Side-chain replacements in a minibinder against a Pseudomonas DUF3077 protein

The target was a DUF3077 domain-containing protein from Pseudomonas.

Target sequence: MKNSTADFTEGHARKLFCVADDVGTEEALTNATEILSSALQTAYQCAEDPVSTQSPVIMALAQLIENAQALVDAVLERDFPTAK

Starting minibinder, the first parent: SLSPETRRRLFAGKLREIEALIAAARRFIEKHAGVEDPDLDEVRRQVAEQERRKEELRAAGPEALPELRALVREGRATVRATWRLSERFHRESQ

This is the structural model for those sequences.
Amino acid sequence: MKNSTADFTEGHARKLFCVADDVGTEEALTNATEILSSALQTAYQCAEDPVSTQSPVIMALAQLIENAQALVDAVLERDFPTAK
Amino acid sequence: SLSPETRRRLFAGKLREIEALIAAARRFIEKHAGVEDPDLDEVRRQVAEQERRKEELRAAGPEALPELRALVREGRATVRATWRLSERFHRESQ
């Protein structure tokens, strides 16, 4: 078994979310928007019961997640446009 | 531009998302299958249209990612409409 803690002094292990170039940024934002999509779907499932005392809170959570995703997607489209 | 691999990955993810949104709206429609209501009729129409557009975009492939993102936004609006209808139907049943 390799001692993975020894590699923590290397930049790669410690800097999993470090953005070193456009490839790193593209991958990080792609992962982020996918995580946000999953979170949003979970929120929608929770909000499906409108008589739940938590539905207004879940709706607000969903809006925050949508807002964050819109920012991530905007940066992706700005820096890595689909069409060209 | 997005790498081809990233474009395919995002496209697949958005397809999964619109599938889930359509499924949620369909569960609502089935729960109220006997209800006659103009707003519910609009939800039924929207879901049917979204299913057709989803299949068209699936066939078009990853280059249609911007259009698929727009479809997801429409699906989200439809699900939110089902929340408002659900609250109204509950209130009217009291």

All structures and effects on binding were computed rather than measured.

The binder replacement L10Q was predicted to weaken binding. In helix 1, L10 lay against target T30, and glutamine kept that contact, but the binder lost a backbone hydrogen bond from L2 to target F80 and the contact of H90 with target V51. A polar amide may have been poorly suited to a partly covered site where it found no hydrogen-bond partner. The parent was retained.

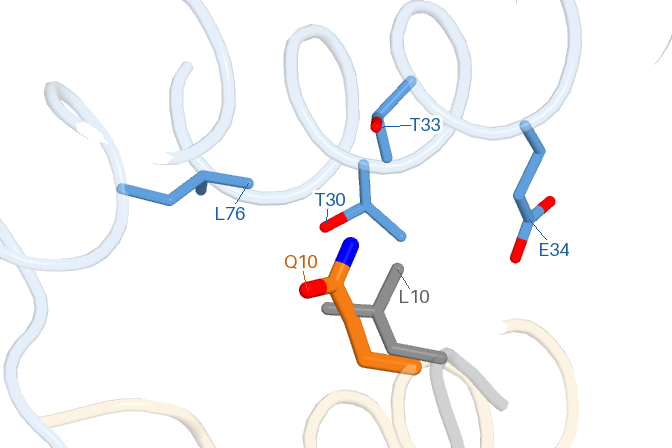
L10Q, with the old side chain in gray, the new one in orange, and target T30, T33, E34 and L76 in blue. The close-ups each come from a single predicted structure, whose polar contacts are dashed; the text follows the consensus of the predictions, so the two can differ.

The S86Y mutant was no different from the parent in predicted binding. Serine and tyrosine at this helix 3 position both rested on target P50, so the ring found no new partner. This mutant lost the same L2 and H90 contacts as L10Q, suggesting that those losses alone did not explain the earlier decline.

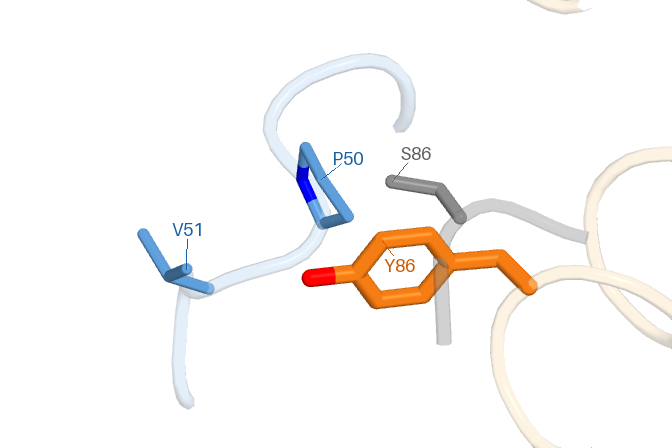
S86Y beside target P50 and V51.

With A24K, modelled binding held. The alanine in helix 1 only grazed target E48, and lysine brushed target Y44 and E48 without forming a salt bridge. Elsewhere, binder R80 gained a hydrogen bond to target Q63, while binder R76 and W83 each lost some packing. The lysine was not kept.

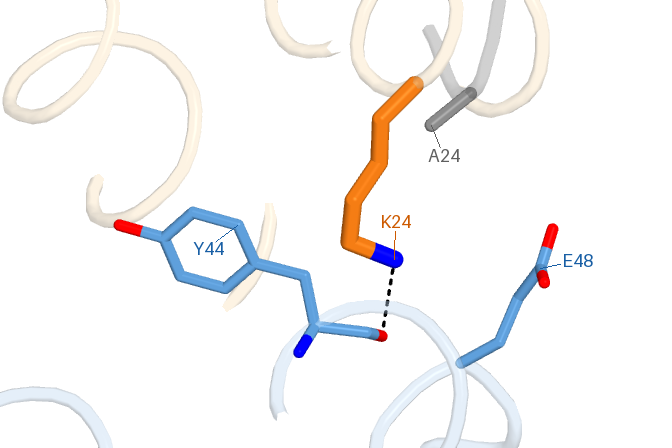
A24K with target Y44 and E48.

With R76Q, the computed association with the target improved greatly. The helix 3 arginine had lain against target L40, Y44 and E66 and formed a hydrogen bond to Q69. Glutamine kept the E66 contact and the hydrogen bond, while binder E17 gained its own bond to target Q69 and settled against S37, and binder R80 met target Q63. A shorter, neutral side chain may have fitted better beside the nonpolar target L40 and left room for its neighbours. This mutant became the parent.

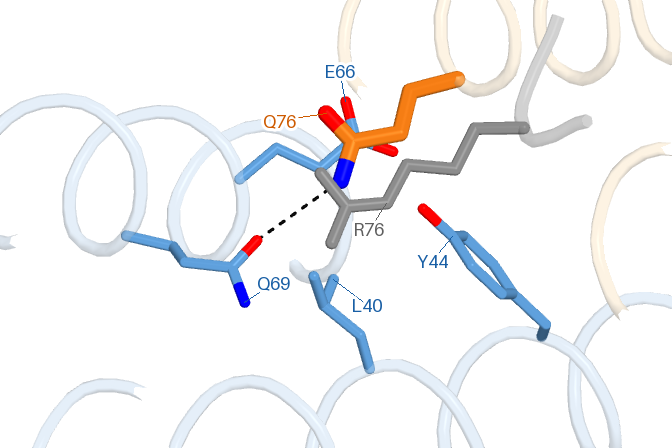
R76Q among target L40, Y44, E66 and Q69.

When T6Y was evaluated, the predicted verdict was neutral. In the parent, this helix 1 threonine touched target T30, whereas tyrosine spread across target E26, E27 and T30, and the backbone bond from binder L2 to target F80 returned. The broader coverage of this polar surface brought no evident advantage, and threonine stayed.

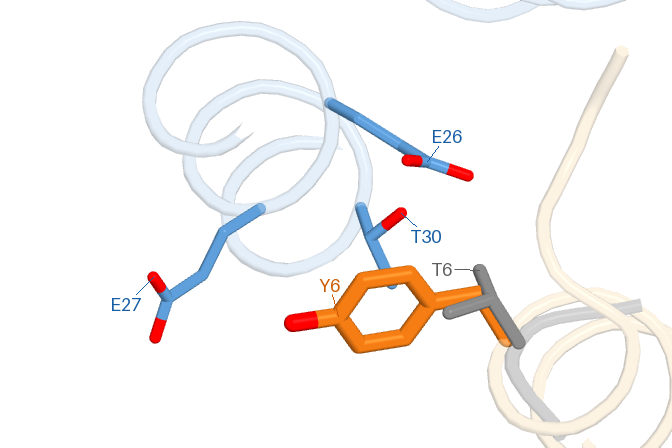
T6Y alongside target E26, E27 and T30.

Carrying L2W, the binder was expected to bind more weakly than the parent. The leucine, in the N-terminal loop, had contacted target E26 and F80. Tryptophan lay on target F80 and T82 instead, and the backbone of binder S3 lost its hydrogen bond to target E26. The bulky indole probably drew the loop away from that glutamate, and it was not adopted.

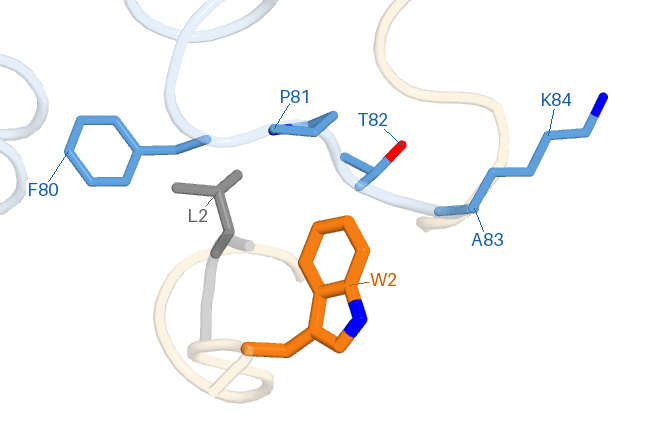
L2W, with the old binder laid onto the new pose, near target F80, P81, T82, A83 and K84.

R80K had no appreciable effect on predicted binding. Both side chains reached from helix 3 to form a salt bridge with target E66, and lysine made a hydrogen bond to target Q63 where arginine had simply touched it. Either positive group appeared able to serve this acidic site. The parent kept its arginine.

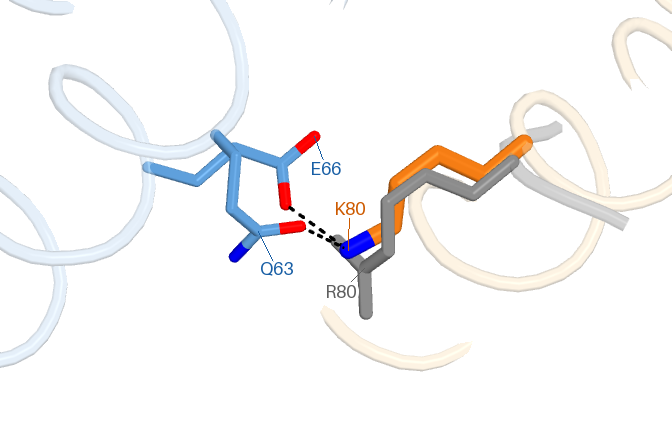
R80K with target Q63 and E66.

The mutant combining R7L and A24R, both in helix 1, was a stronger predicted binder than the parent. R7 had leaned on target T82, which leucine scarcely reached. Unlike alanine, R24 lay along target Y44 and formed a salt bridge with E48, taking over that pairing from binder R27. Binder Q76 and V79 gained packing on target L40 and Y44, respectively, while binder W83 lost it on Y44 and A47. Arginine can cover an aromatic ring while pairing with a carboxylate, which might explain the contrast with lysine in the earlier parent, but neither replacement was tested alone. Both were carried forward.

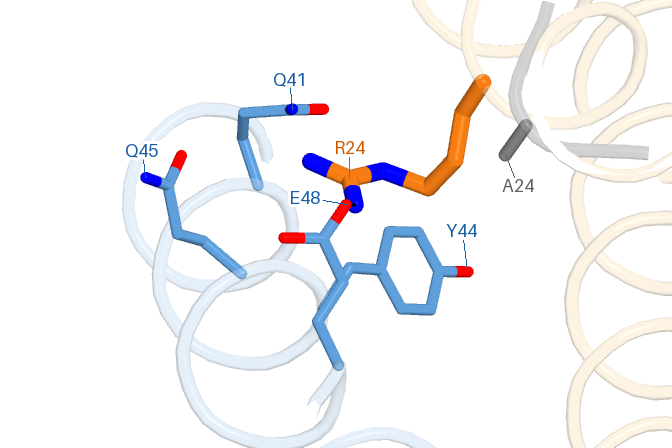
A24R among target Q41, Y44, Q45 and E48.

Computed binding held with A20H and V79Y together. Histidine in helix 1, like alanine, made only glancing contact with target Q41. In helix 3, tyrosine kept valine's contact with target Y44 and extended to M59. Binder W83 gained a hydrogen bond to the backbone of target A47, but binder Q76 left target L40. These changes may have offset one another, and neither replacement was kept.

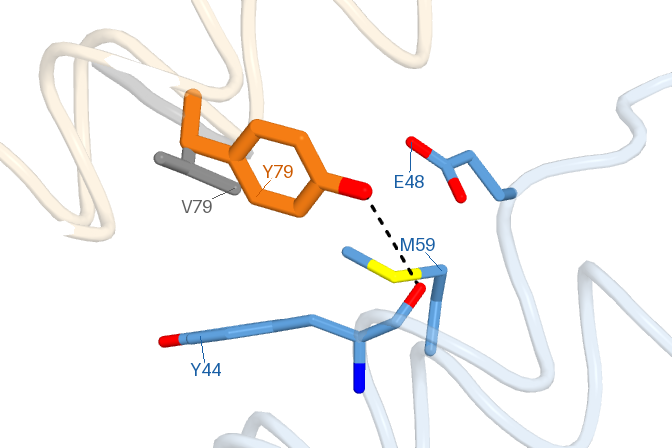
V79Y beside target Y44, E48 and M59.

With L57I, the modelled association seemed to hold. Neither isomer made a lasting contact with the target from this position in helix 2. Binder W83 gained contacts with target A47, while binder P66 and R69 lost theirs with target E77 and D73, shifts with no obvious link to the replacement. The parent was unchanged.

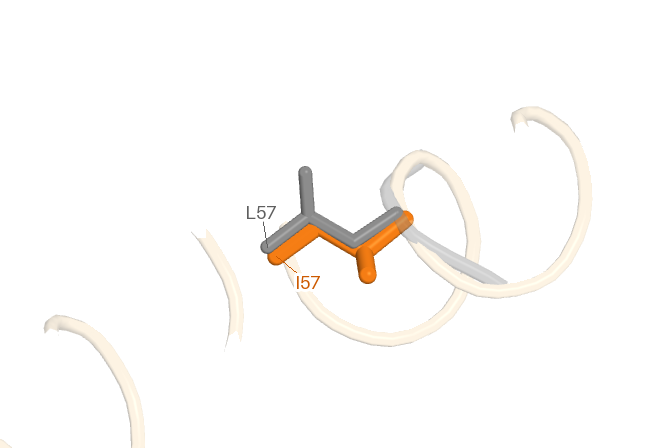
L57I, with no target residue close enough to be drawn.

For L10F combined with E63M, the predicted verdict was a loss. Phenylalanine met target T33 and L76 in place of T30, and binder T6 and R9 also lost their packing against target T30. Methionine, in a binder loop, touched target T82 and A83 but gave up glutamate's hydrogen bond to the A83 backbone. The large ring may have displaced helix 1, or the missing bond may have mattered; the paired test could not distinguish them. Both were discarded.

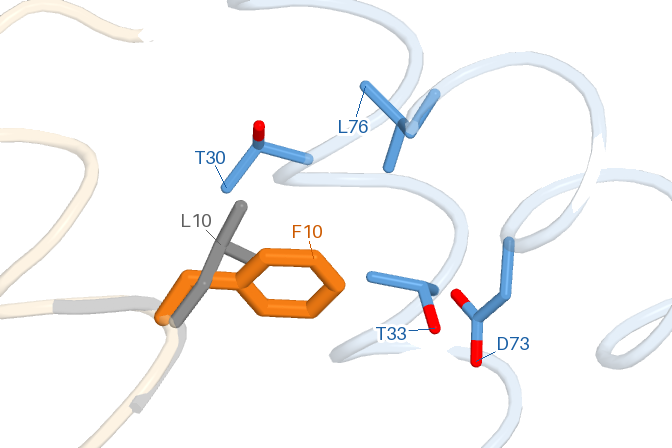
L10F among target T30, T33, D73 and L76.

D39E was predicted to leave binding unchanged. It lengthened a helix 2 side chain by one methylene group while preserving the charge. Neither acid engaged the target steadily, no other contact changed, and aspartate remained.

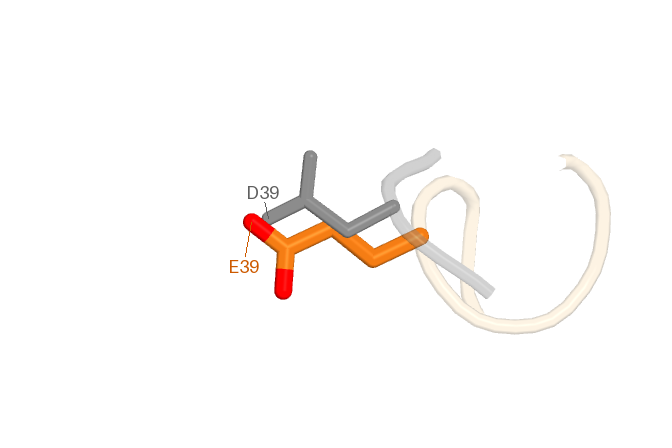
D39E, with no target residue within drawing distance.

The A20N mutant was about equal to the parent in computed binding. Asparagine only skimmed target Q41, as alanine and histidine had, although binder W83 regained contact with target A47. Position 20 seemed too peripheral for an added polar group to find a firm partner, and it stayed alanine.

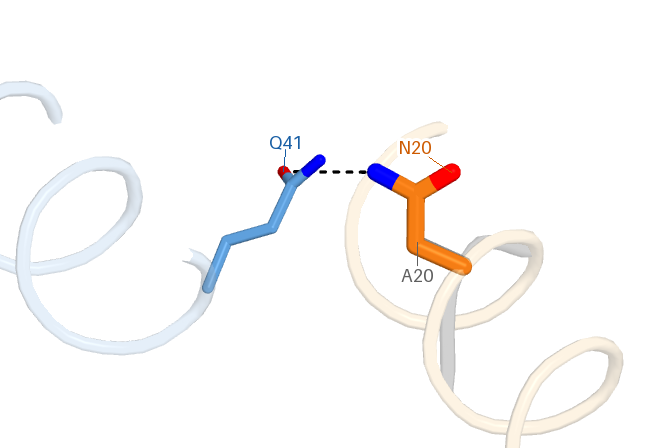
A20N near target Q41.

Predicted binding improved with E87Q. The helix 3 glutamate had no stable target contact, whereas glutamine formed a hydrogen bond to target S55. One turn away, binder W83 exchanged simple contact with S55 for a hydrogen bond and settled on target A47, and binder R73 also met target A70. An amide can donate hydrogen bonds and is easier to remove from water than a carboxylate, which probably suited this uncharged patch. The mutant became the new parent.

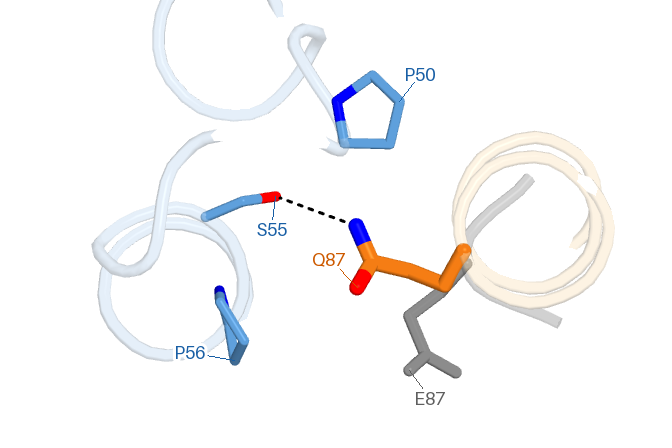
E87Q with target P50, S55 and P56.

With L7S, the association appeared to hold in the prediction. Leucine and serine both made only marginal contact with target T82, though binder P66 lost its packing there. Leucine was retained, but seemed to contribute little. The earlier paired gain therefore more likely came from adding R24, removing R7, or both.

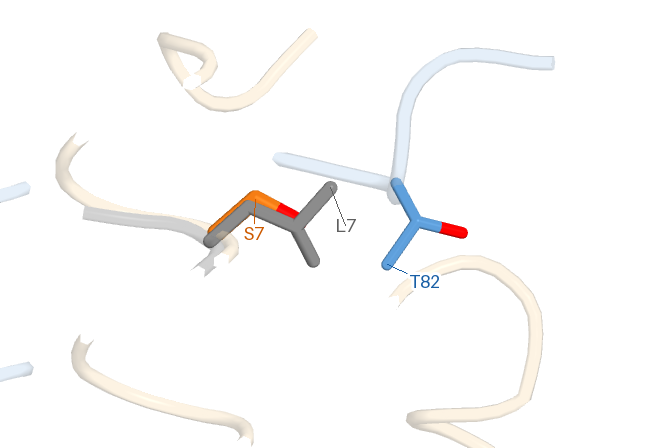
L7S near target T82.

The computed verdict on P62N was neutral. This loop proline had just reached target T82, and asparagine had no persistent partner. Contacts from binder P66 to target T82 and from binder W83 to target A47 disappeared without evident cost, suggesting that neither was essential. Proline was kept.

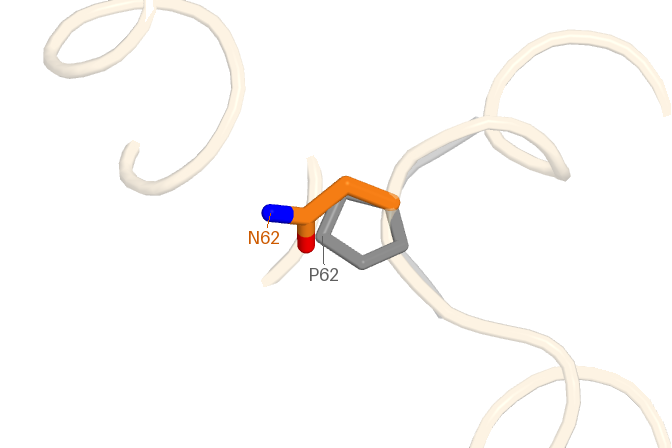
P62N, with no target residue near enough to be shown.

Carrying L10A, the binder was expected to bind about as well as the parent, which was retained. Leucine had rested on target T30 and L76, while alanine hardly reached T30. Binder S3 gained a hydrogen bond to target E26, and binder L2 lost its backbone bond to target P81. Since leucine's packing appeared dispensable, the decline with L10Q in the starting design more plausibly reflected an unwelcome polar group than the absence of leucine.

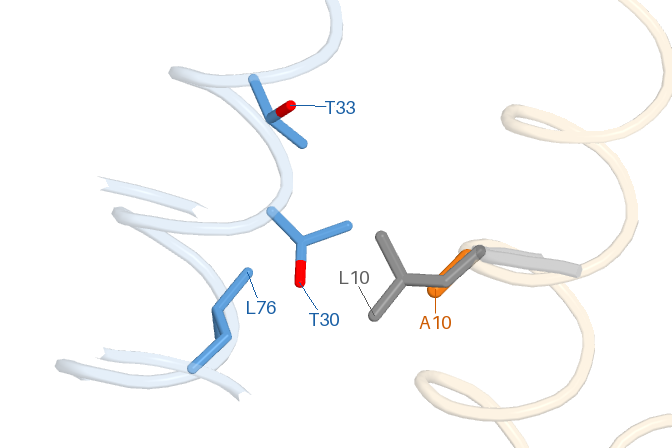
L10A beside target T30, T33 and L76.

E63Q and E67F together had no appreciable effect on modelled binding. Glutamine preserved the loop's hydrogen bond to the backbone of target A83, so that bond did not seem to require a charge. At position 67 in helix 3, neither glutamate nor phenylalanine held a target contact. Neither replacement was adopted.

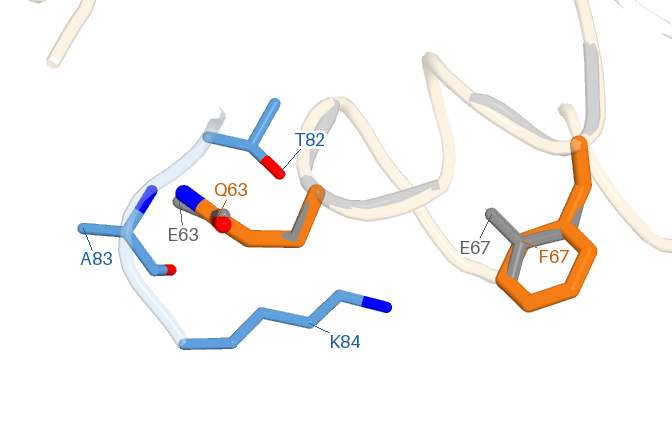
E63Q and E67F with target T82, A83 and K84.

The best design overall carried R7L, A24R, R76Q and E87Q. It was predicted to bind far better than the starting minibinder, and its interface was modelled with confidence.

Final sequence: SLSPETLRRLFAGKLREIEALIARARRFIEKHAGVEDPDLDEVRRQVAEQERRKEELRAAGPEALPELRALVREGQATVRATWRLSQRFHRESQ

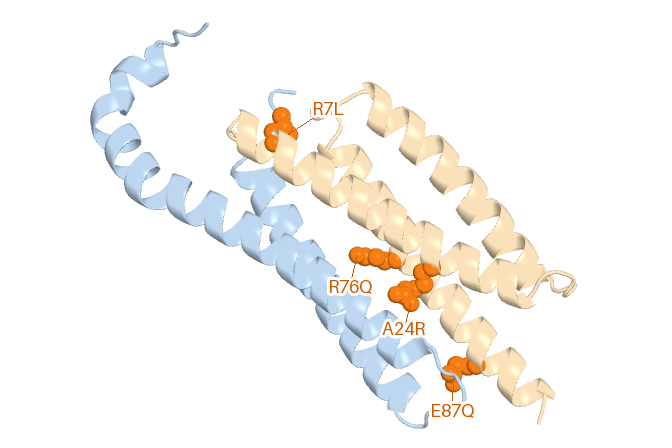
The whole final complex, with the target in pale blue, the binder in pale orange, and the side chains that differ from the start as orange spheres.

The predictions favored a binder that met this target with helices 1 and 3. The clearest preferences were for neutral glutamine over the original charged residues at binder position 76, beside target L40, E66 and Q69, and at position 87, facing target S55. Positive side chains fitted where they paired with target acids: arginine or lysine at position 80 with E66, and arginine at position 24 with E48, the latter favored together with R7L. Binder L21, V79 and R24 covered target Y44, and binder W83 lay on target A47, P56 and M59. Binder R9, K14 and E17 supplied polar links to target E34, D73 and S37, respectively, although these three, like L21 and W83, were never varied.

Near the binder's N-terminus, the predictions favored leucine over tryptophan at position 2 and a modest nonpolar residue, leucine or alanine, at position 10. They argued against glutamine at position 10, and against phenylalanine there combined with methionine in place of a hydrogen-bonding residue at position 63. Mutants with tyrosine at position 6, 79 or 86, or with changes only at positions that scarcely reached the target, offered no predicted advantage.